# A nanobody against a Planctomycetota stress responsive protein

The target is a stress responsive protein from Planctomycetota, or possibly one domain of it.

Target sequence: MSEKSVAHMVFFTLKEPSAVAIEKLVNSCQQHLTDHAGVTHFSVGPRGEEFTRPVNNQTYHAGLHVVFENKQAHDEYQVHPRHLAFIEENKASWEKVEIFDSYV

The site spans a helical stretch, from K71 to K91, and neighbouring strands. The binder is a nanobody with three variable loops, CDR1 to CDR3. Residues are numbered sequentially along each chain, with no antibody numbering scheme.

Starting nanobody: QVQLVESGGGLVQAGGSLRLSCAASGFTVSDYNIAWYRQAPGKEREWVAAIFSSGGSTKYADSVKGRFTISRDNAKNTVYLQMNSLKPEDTAVYYCYVGNYFFYWGQGTQVTVSA

Folding the sequences together gives this model.
Amino acid sequence: MSEKSVAHMVFFTLKEPSAVAIEKLVNSCQQHLTDHAGVTHFSVGPRGEEFTRPVNNQTYHAGLHVVFENKQAHDEYQVHPRHLAFIEENKASWEKVEIFDSYV
Amino acid sequence: QVQLVESGGGLVQAGGSLRLSCAASGFTVSDYNIAWYRQAPGKEREWVAAIFSSGGSTKYADSVKGRFTISRDNAKNTVYLQMNSLKPEDTAVYYCYVGNYFFYWGQGTQVTVSA
């Protein structure tokens, strides 16, 4: 049903990770990816370096966590002009982007 | 390799019609969210219409509602933008864009609407 929420979790690995580069990415997420229709949760921040159990993925530098009220809101976000601006501003800095979409 | 190729642009008189095509390769269009954008000289890129993977639902910018129709042909792996009742303010380069995971643009096709 189109009423299930979508948890959209995105983990960025930067080509040249520095505190400044990570902060720039996080700020760009805040600038472009907030205030989208149908978002019920938004947060973004650097990887917590103290979480070092073997089951913790320790290879990414920043995590973006967006929950949409339904799949339609997620889909509209994907093609929204501000999302596009975010991609164009940042994609050259990415070594890898890993995306996990779950119904919740 | 993902590729999007726009075609169908041209010169048309106000009130006329054009159909733009966005032929895709490297992915199946019905599995992805596809949008048309346009950019007029000296202006920022403007979202026009989208067709969504969820059942082929569609959405339009207010400036084109009732005049433009986005659709897809899965057999040809192609998305279309049917543009009717064209106005001079519709003059722009039109781009198709796939958003899910590829983040890819086509090269654009010019639409010019004369008064």
């Amino acid at each position: 049903m189109s009423e299930k929420s979508v948890a959209h979790m995105v983990f960025f690995t930067l080509k040249e990770p520095s505190a400044v580069a990570i902060e720039k990415l996080v700020n760009s997420c805040q600038q472009h990816l907030t205030d989208h229709a149908g978002v019920t949760h938004f947060s973004v921040g650097p990887r917590g370096e103290e979480f070092t159990r073997p089951v913790n993925n320790q290879t990414y530098h920043a995590g973006l966590h967006v929950v949409f009220e339904n799949k339609q809101a997620h889909d509209e976000y994907q093609v929204h002009p501000r999302h596009l601006a975010f991609i164009e501003e940042n994609k050259a800095s990415w070594e890898k982007v890993e995306i996990f979409d779950s119904y919740v | 390799q993902v590729q999007l190729v726009e075609s169908g642009g041209g010169l048309v008189q106000a009130g006329g019609s054009l159909r733009l095509s966005c032929a895709a390769s490297g992915f199946t269009v019905s599995d992805y969210n596809i949008a048309w954008y346009r950019q007029a000289p000296g202006k920022e890129r403007e979202w026009v219409a989208a067709i969504f993977s969820s059942g082929g639902s569609t959405k339009y910018a207010d400036s084109v509602k009732g005049r433009f129709t986005i659709s897809r042909d899965n057999a040809k792996n192609t998305v279309y933008l049917q543009m009717n009742s064209l106005k001079p303010e519709d003059t722009a380069v039109y781009y198709c864009y796939v958003g899910n995971y590829f983040f890819y643009w086509g090269q654009g096709t010019q639409v010019t609407v004369s008064a």

Nothing here is measured: the structures are computed, and every statement about binding is inferred from them. Edits are always to the binder, and each mutant is made from, and compared with, the best design so far.

## Facing target D75, E76 and V79

What does K59R+Y97F+G99D do to the starting design? It is predicted to bind worse. Originally, K59 in CDR2 forms a salt bridge with target E76, while in CDR3, Y97 rests on target L84 and G99 grazes target Q78 and V79. The mutant has no reliable placement on the target. Aspartate may crowd a spot that suits glycine, but the three edits cannot be judged separately.

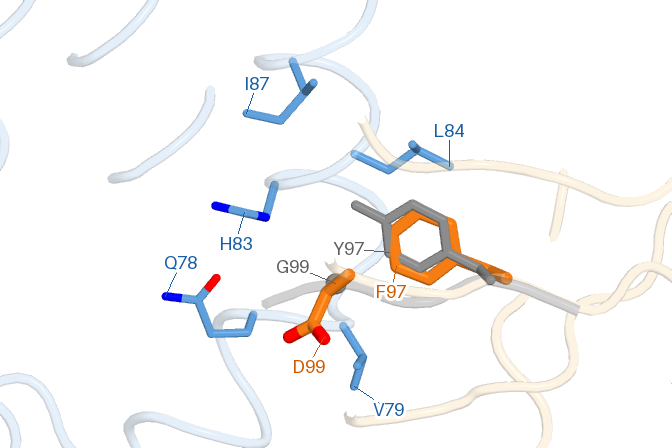
Y97F and G99D near target Q78, V79 and L84, with old side chains in gray, new ones in orange and target residues in blue. Only one of the repeated predictions is pictured each time, with dashes for its possible hydrogen bonds; the text follows the consensus of the predictions, so the two can differ.

How does K59W fare on its own? The modelled interface deteriorates. Tryptophan cannot supply the positive charge that pairs lysine with target E76, and the binder's position becomes uncertain. Losing the salt bridge is a plausible cause, as is the added bulk.

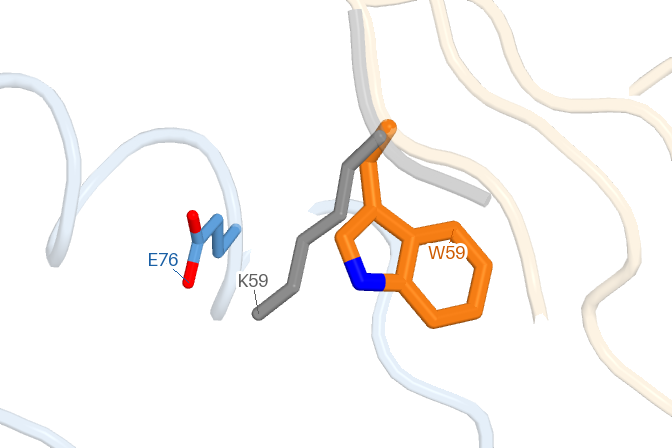
K59W beside target E76.

What about A35L, in CDR1? This mutant is predicted to bind worse. Alanine's methyl group sits against target V79, whereas with leucine no dependable binding arrangement emerges. Both are hydrophobic, so the likely difficulty is lack of room.

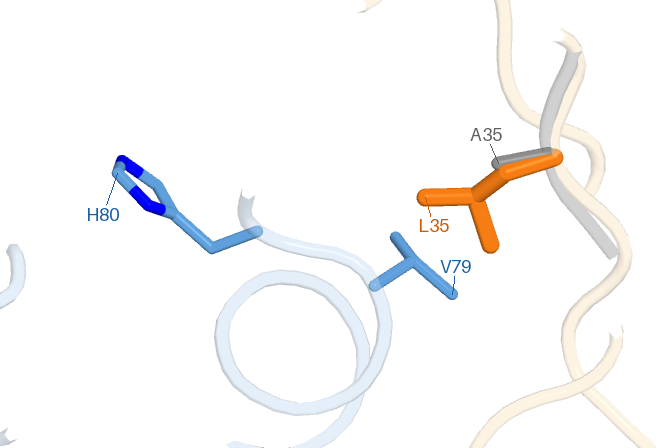
A35L near target V79 and H80, overlaid on the earlier design's pose.

What follows from N33K+F52W+Y97F? Predicted binding is far worse. N33 in CDR1 hydrogen bonds to target D75, F52 in CDR2 lies across target D75, E76 and V79, and Y97 meets target L84. Lysine might seem a good partner for aspartate, but the mutant cannot be docked with confidence. Two enlarged side chains may crowd this patch, though no single edit can be blamed.

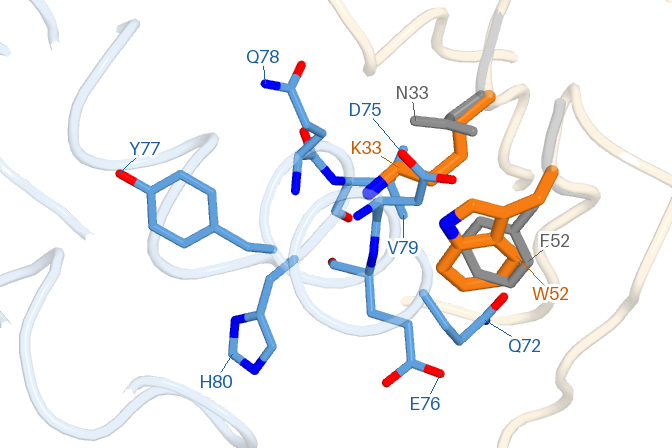
F52W and N33K near target D75, E76 and V79, overlaid on the earlier design's pose.

## CDR3 and the target's strands

Where does Y101R lead? To a design predicted to bind worse. The tyrosine only brushes target I99, and the arginine mutant has no trustworthy pose. So slight a contact explains little, though a charged side chain may be ill suited to this hydrophobic neighbour.

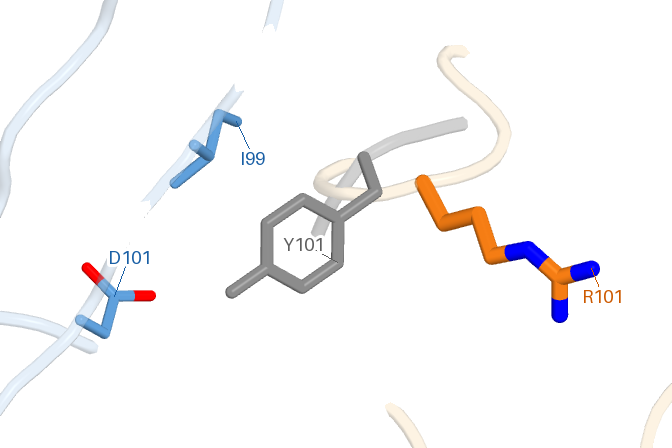
Y101R near target I99 and D101.

## CDR1 and CDR2 along the helix

What happens with F52L? The modelled interface deteriorates. Phenylalanine spreads its ring over target D75, E76 and V79, and with leucine the binder's placement is in doubt. Leucine keeps the hydrophobic character, which suggests that a broad, flat shape also matters.

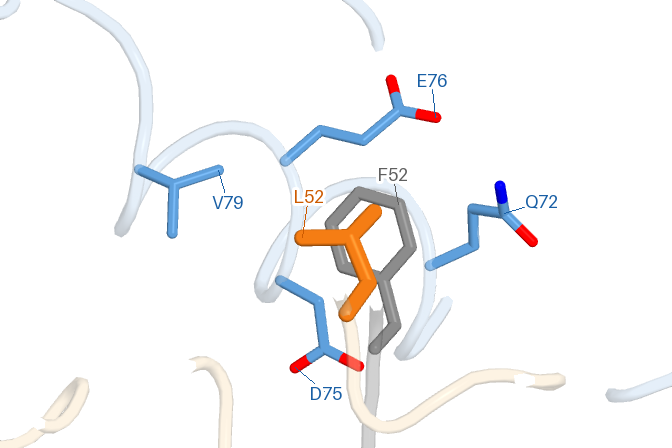
F52L beside target Q72, D75, E76 and V79.

And with F52I? This one is predicted to bind far worse, again without a reliable pose. Isoleucine also gives up the ring, and it branches close to the backbone, which may make it an even poorer fit against the target's helix.

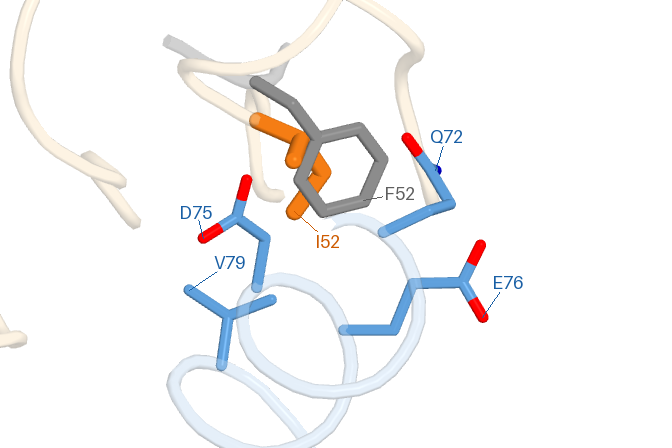
F52I beside target Q72, D75, E76 and V79.

What is the effect of A35S? The modelled interface deteriorates sharply, and no credible complex remains. Serine adds only a hydroxyl, but target V79 has a side chain that cannot hydrogen bond to it. Together with the leucine result, this suggests a spot that needs to be both small and nonpolar.

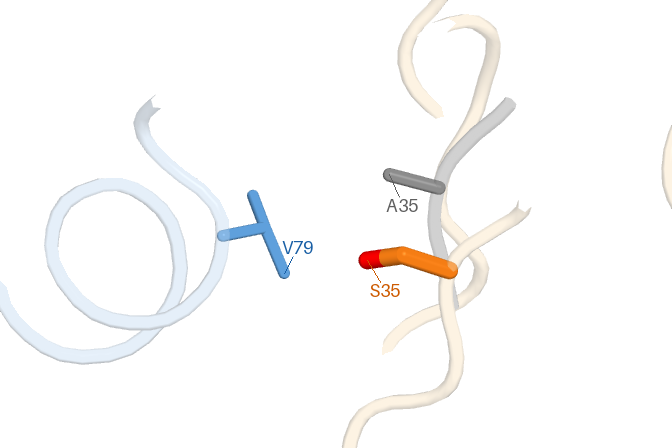
A35S next to target V79.

How does S53T, in CDR2, compare? It is predicted to bind far better and becomes the best design so far. Threonine keeps serine's hydrogen bond to target K71. Elsewhere, binder R45 gains contact with target L84 and binder F102 with target V97, while binder F103 loses target I87. The local contact does not explain so large a gain, although the extra methyl group may steady the loop.

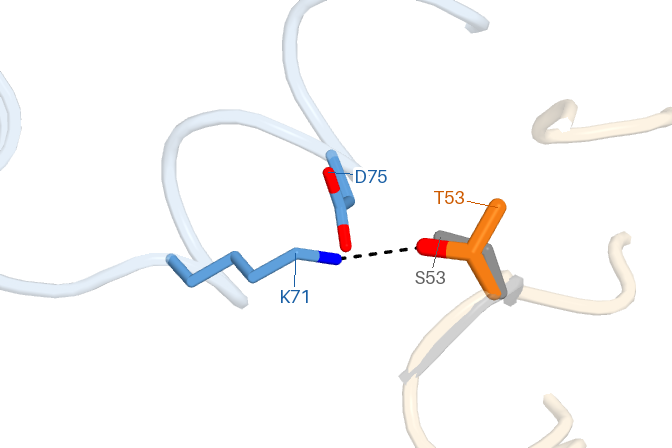
S53T with target K71 and D75.

## The CDR3 loop and its CDR2 neighbour

With T53 in place, what does N100P do? The mutant is predicted to bind far worse. The CDR3 asparagine makes only glancing contact with target Q78, whereas proline nestles against target Q78 and H83. Binder K59 also settles against target E76, but binder F102 loses target V97. Proline restricts the backbone and may reposition the rest of the loop, so a closer local fit need not help the whole interface.

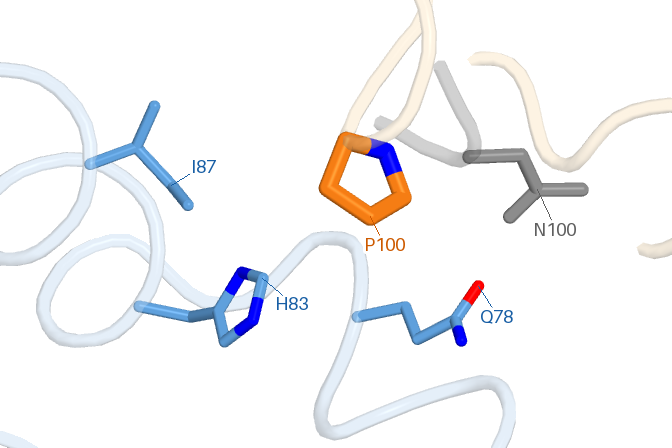
N100P near target Q78, H83 and I87, with the old binder overlaid on the new pose.

What comes of F52Y? The modelled interface improves, and Y52 is carried forward with T53. Phenylalanine here touches target Q72, D75, E76 and V79, while tyrosine keeps only D75 and E76. Binder K59 now lies against target E76, and binder Y101 reaches target F12 and F86. Tyrosine retains the ring that leucine and isoleucine lack, and its hydroxyl may suit the polar surroundings, though it shows no new hydrogen bond. The benefit may lie in how the whole binder sits.

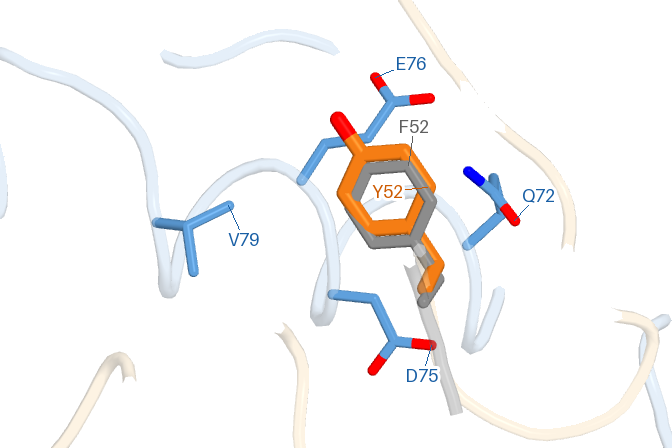
F52Y beside target Q72, D75, E76 and V79.

How does the combination S54T+N100P+F103H perform? It is predicted to bind worse. In CDR2, S54 scarcely meets target K71, while T54 hydrogen bonds to target K71 and D75. P100 replaces a faint contact with target I87 by resting on target Q78 and H83. F103 covers target L84, I87, E88 and K91, of which H103 keeps L84 and I87.

Binder N33 gains target V79 but loses its hydrogen bond to target D75, and binder Y101 loses target V10 and F12. These losses may outweigh the new bonds.

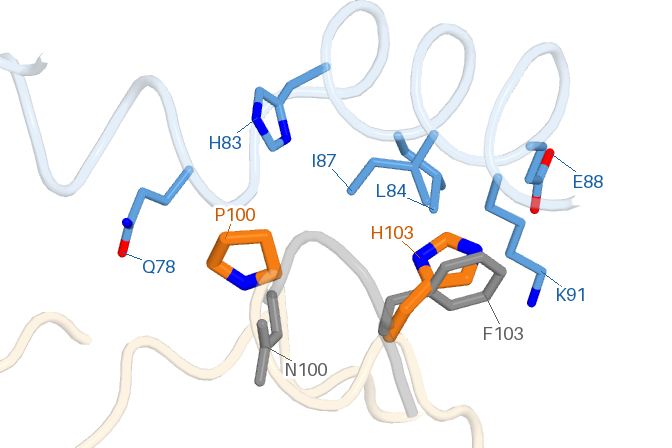
F103H and N100P near target Q78, H83, L84 and I87.

What about N100P+F102D+F103H? This mutant is predicted to bind better, and all three edits join the best design so far. P100 goes beyond asparagine's faint touch on target I87 to fit against target Q78, H83 and I87. F102 lies on target W94, K96 and V97, whereas D102 has no lasting contact. H103 keeps target I87 and K91 but gives up L84 and E88. Binder N33 gains target V79, and binder S54 gains contact with target Q72 and a backbone hydrogen bond to target D75.

Proline at 100 thus appears to depend on its context. Perhaps this loop can accept it while Y101 stays in place. The previous mutant differs at both 54 and 102, so the gain cannot be assigned to D102 alone.

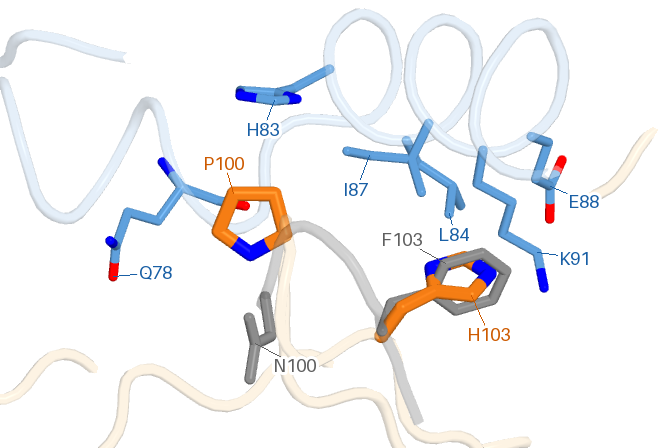
F103H and N100P near target Q78, H83, I87 and K91.

## Across the CDR loops

What does S54R+P100L+Y101N bring? The modelled interface deteriorates greatly, leaving no reliable pose. The edits replace S54, which hydrogen bonds to target D75, and P100, which fits against target Q78, H83 and I87. They also remove the ring of Y101, by now lodged among target V10, F12, H83, F86, I87, W94, V97 and I99. Small, polar asparagine seems a poor filler for that largely hydrophobic pocket, but its effect is not isolated.

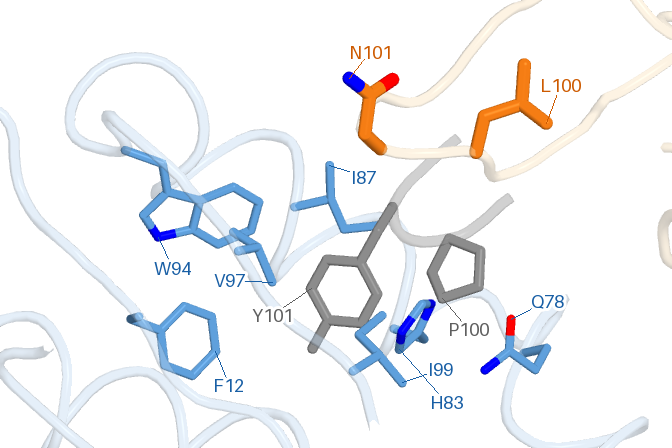
Y101N and P100L near target F12, Q78, H83, I87 and W94.

How does Y52P+S57P+Y97R turn out? It is predicted to bind far worse, and its placement is uncertain. Y52 lies on target D75 and E76, S57 hydrogen bonds to target Q72, and Y97 covers target V79 and L84. The prolines remove a ring and a hydroxyl and may distort CDR2, while arginine brings charge to a nonpolar patch. Any of these could contribute.

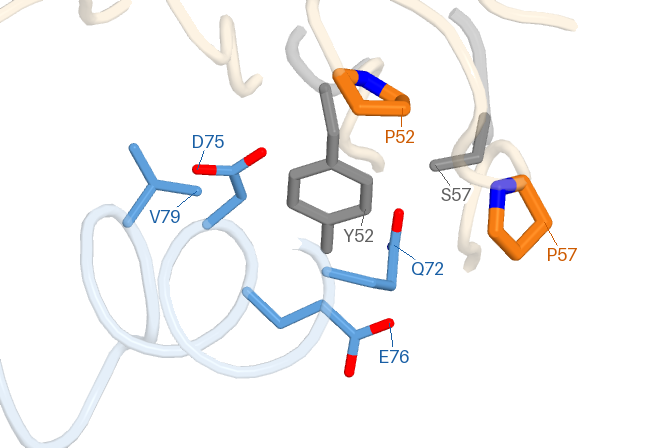
Y52P and S57P near target Q72, D75 and E76, overlaid on the earlier design's pose.

What results from Y52P+G99A+H103F? Predicted binding is again far worse, with no convincing pose. Besides removing the Y52 ring, the mutant adds a methyl group where G99 skims target Q78 and V79, and restores phenylalanine where H103 meets target I87 and K91. Y52P is shared with the previous mutant, making it a suspect, though it is never tried alone.

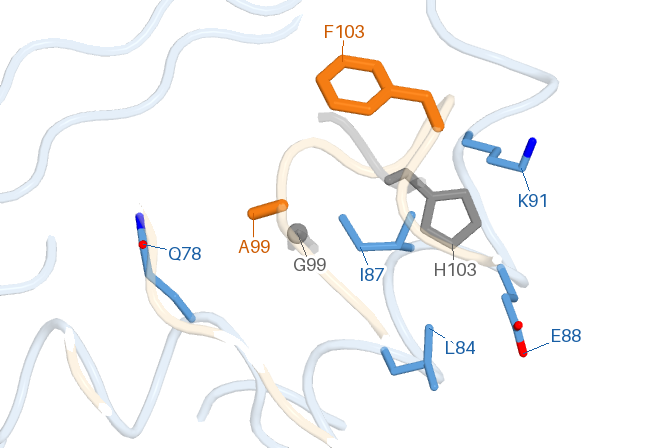
H103F and G99A near target Q78, I87 and K91, overlaid on the earlier design's pose.

What does A35W do? The modelled interface deteriorates severely, and the binder has no dependable position. Tryptophan probably cannot fit where alanine meets target V79, in keeping with the small, nonpolar spot suggested by leucine and serine.

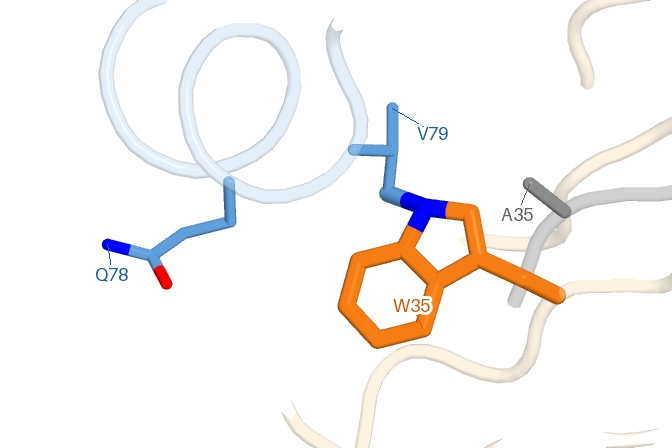
A35W near target Q78 and V79.

## The whole interface

The best design overall is F52Y+S53T+N100P+F102D+F103H. It is predicted to bind far better than the start, and its interface is modelled with confidence.

Final nanobody: QVQLVESGGGLVQAGGSLRLSCAASGFTVSDYNIAWYRQAPGKEREWVAAIYTSGGSTKYADSVKGRFTISRDNAKNTVYLQMNSLKPEDTAVYYCYVGPYDHYWGQGTQVTVSA

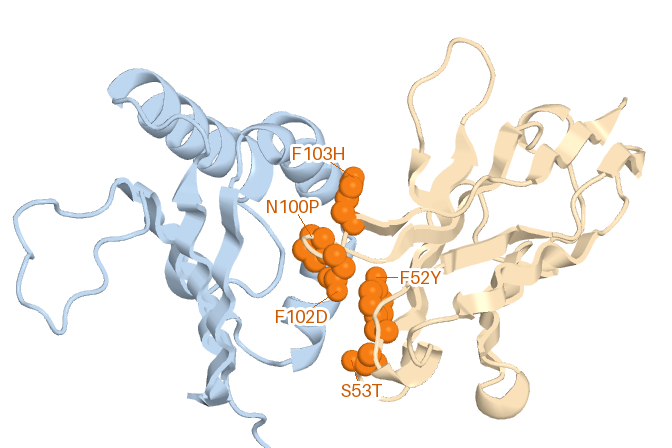
The final complex, with the target in pale blue, the binder in pale orange and side chains that differ from the start as orange spheres.

What does this target want from a binder? Along its polar helical patch, the predictions favor hydrogen bonding side chains: binder N33 for target D75 and Q78, T53 for target K71 and D75, S54 for target D75, and S57 for target Q72. They also favor tyrosine at binder 52 and the positive K59 opposite target E76.

On the nonpolar surfaces, the favored design has alanine at 35 against target V79, Y97 over target V79 and L84, and the Y101 ring in the pocket around target F12, F86 and W94. The unedited framework adds Y37, W47 and W105 around target P81 and L84, and R45 pairs with target E88. P100 is favored only in company with both D102 and H103.

The predictions argue against larger or polar side chains at 35, aliphatic ones at 52, tryptophan at 59 and arginine at 101. More tentatively, since these edits come only in combination, they discourage prolines in CDR2 and replacing G99.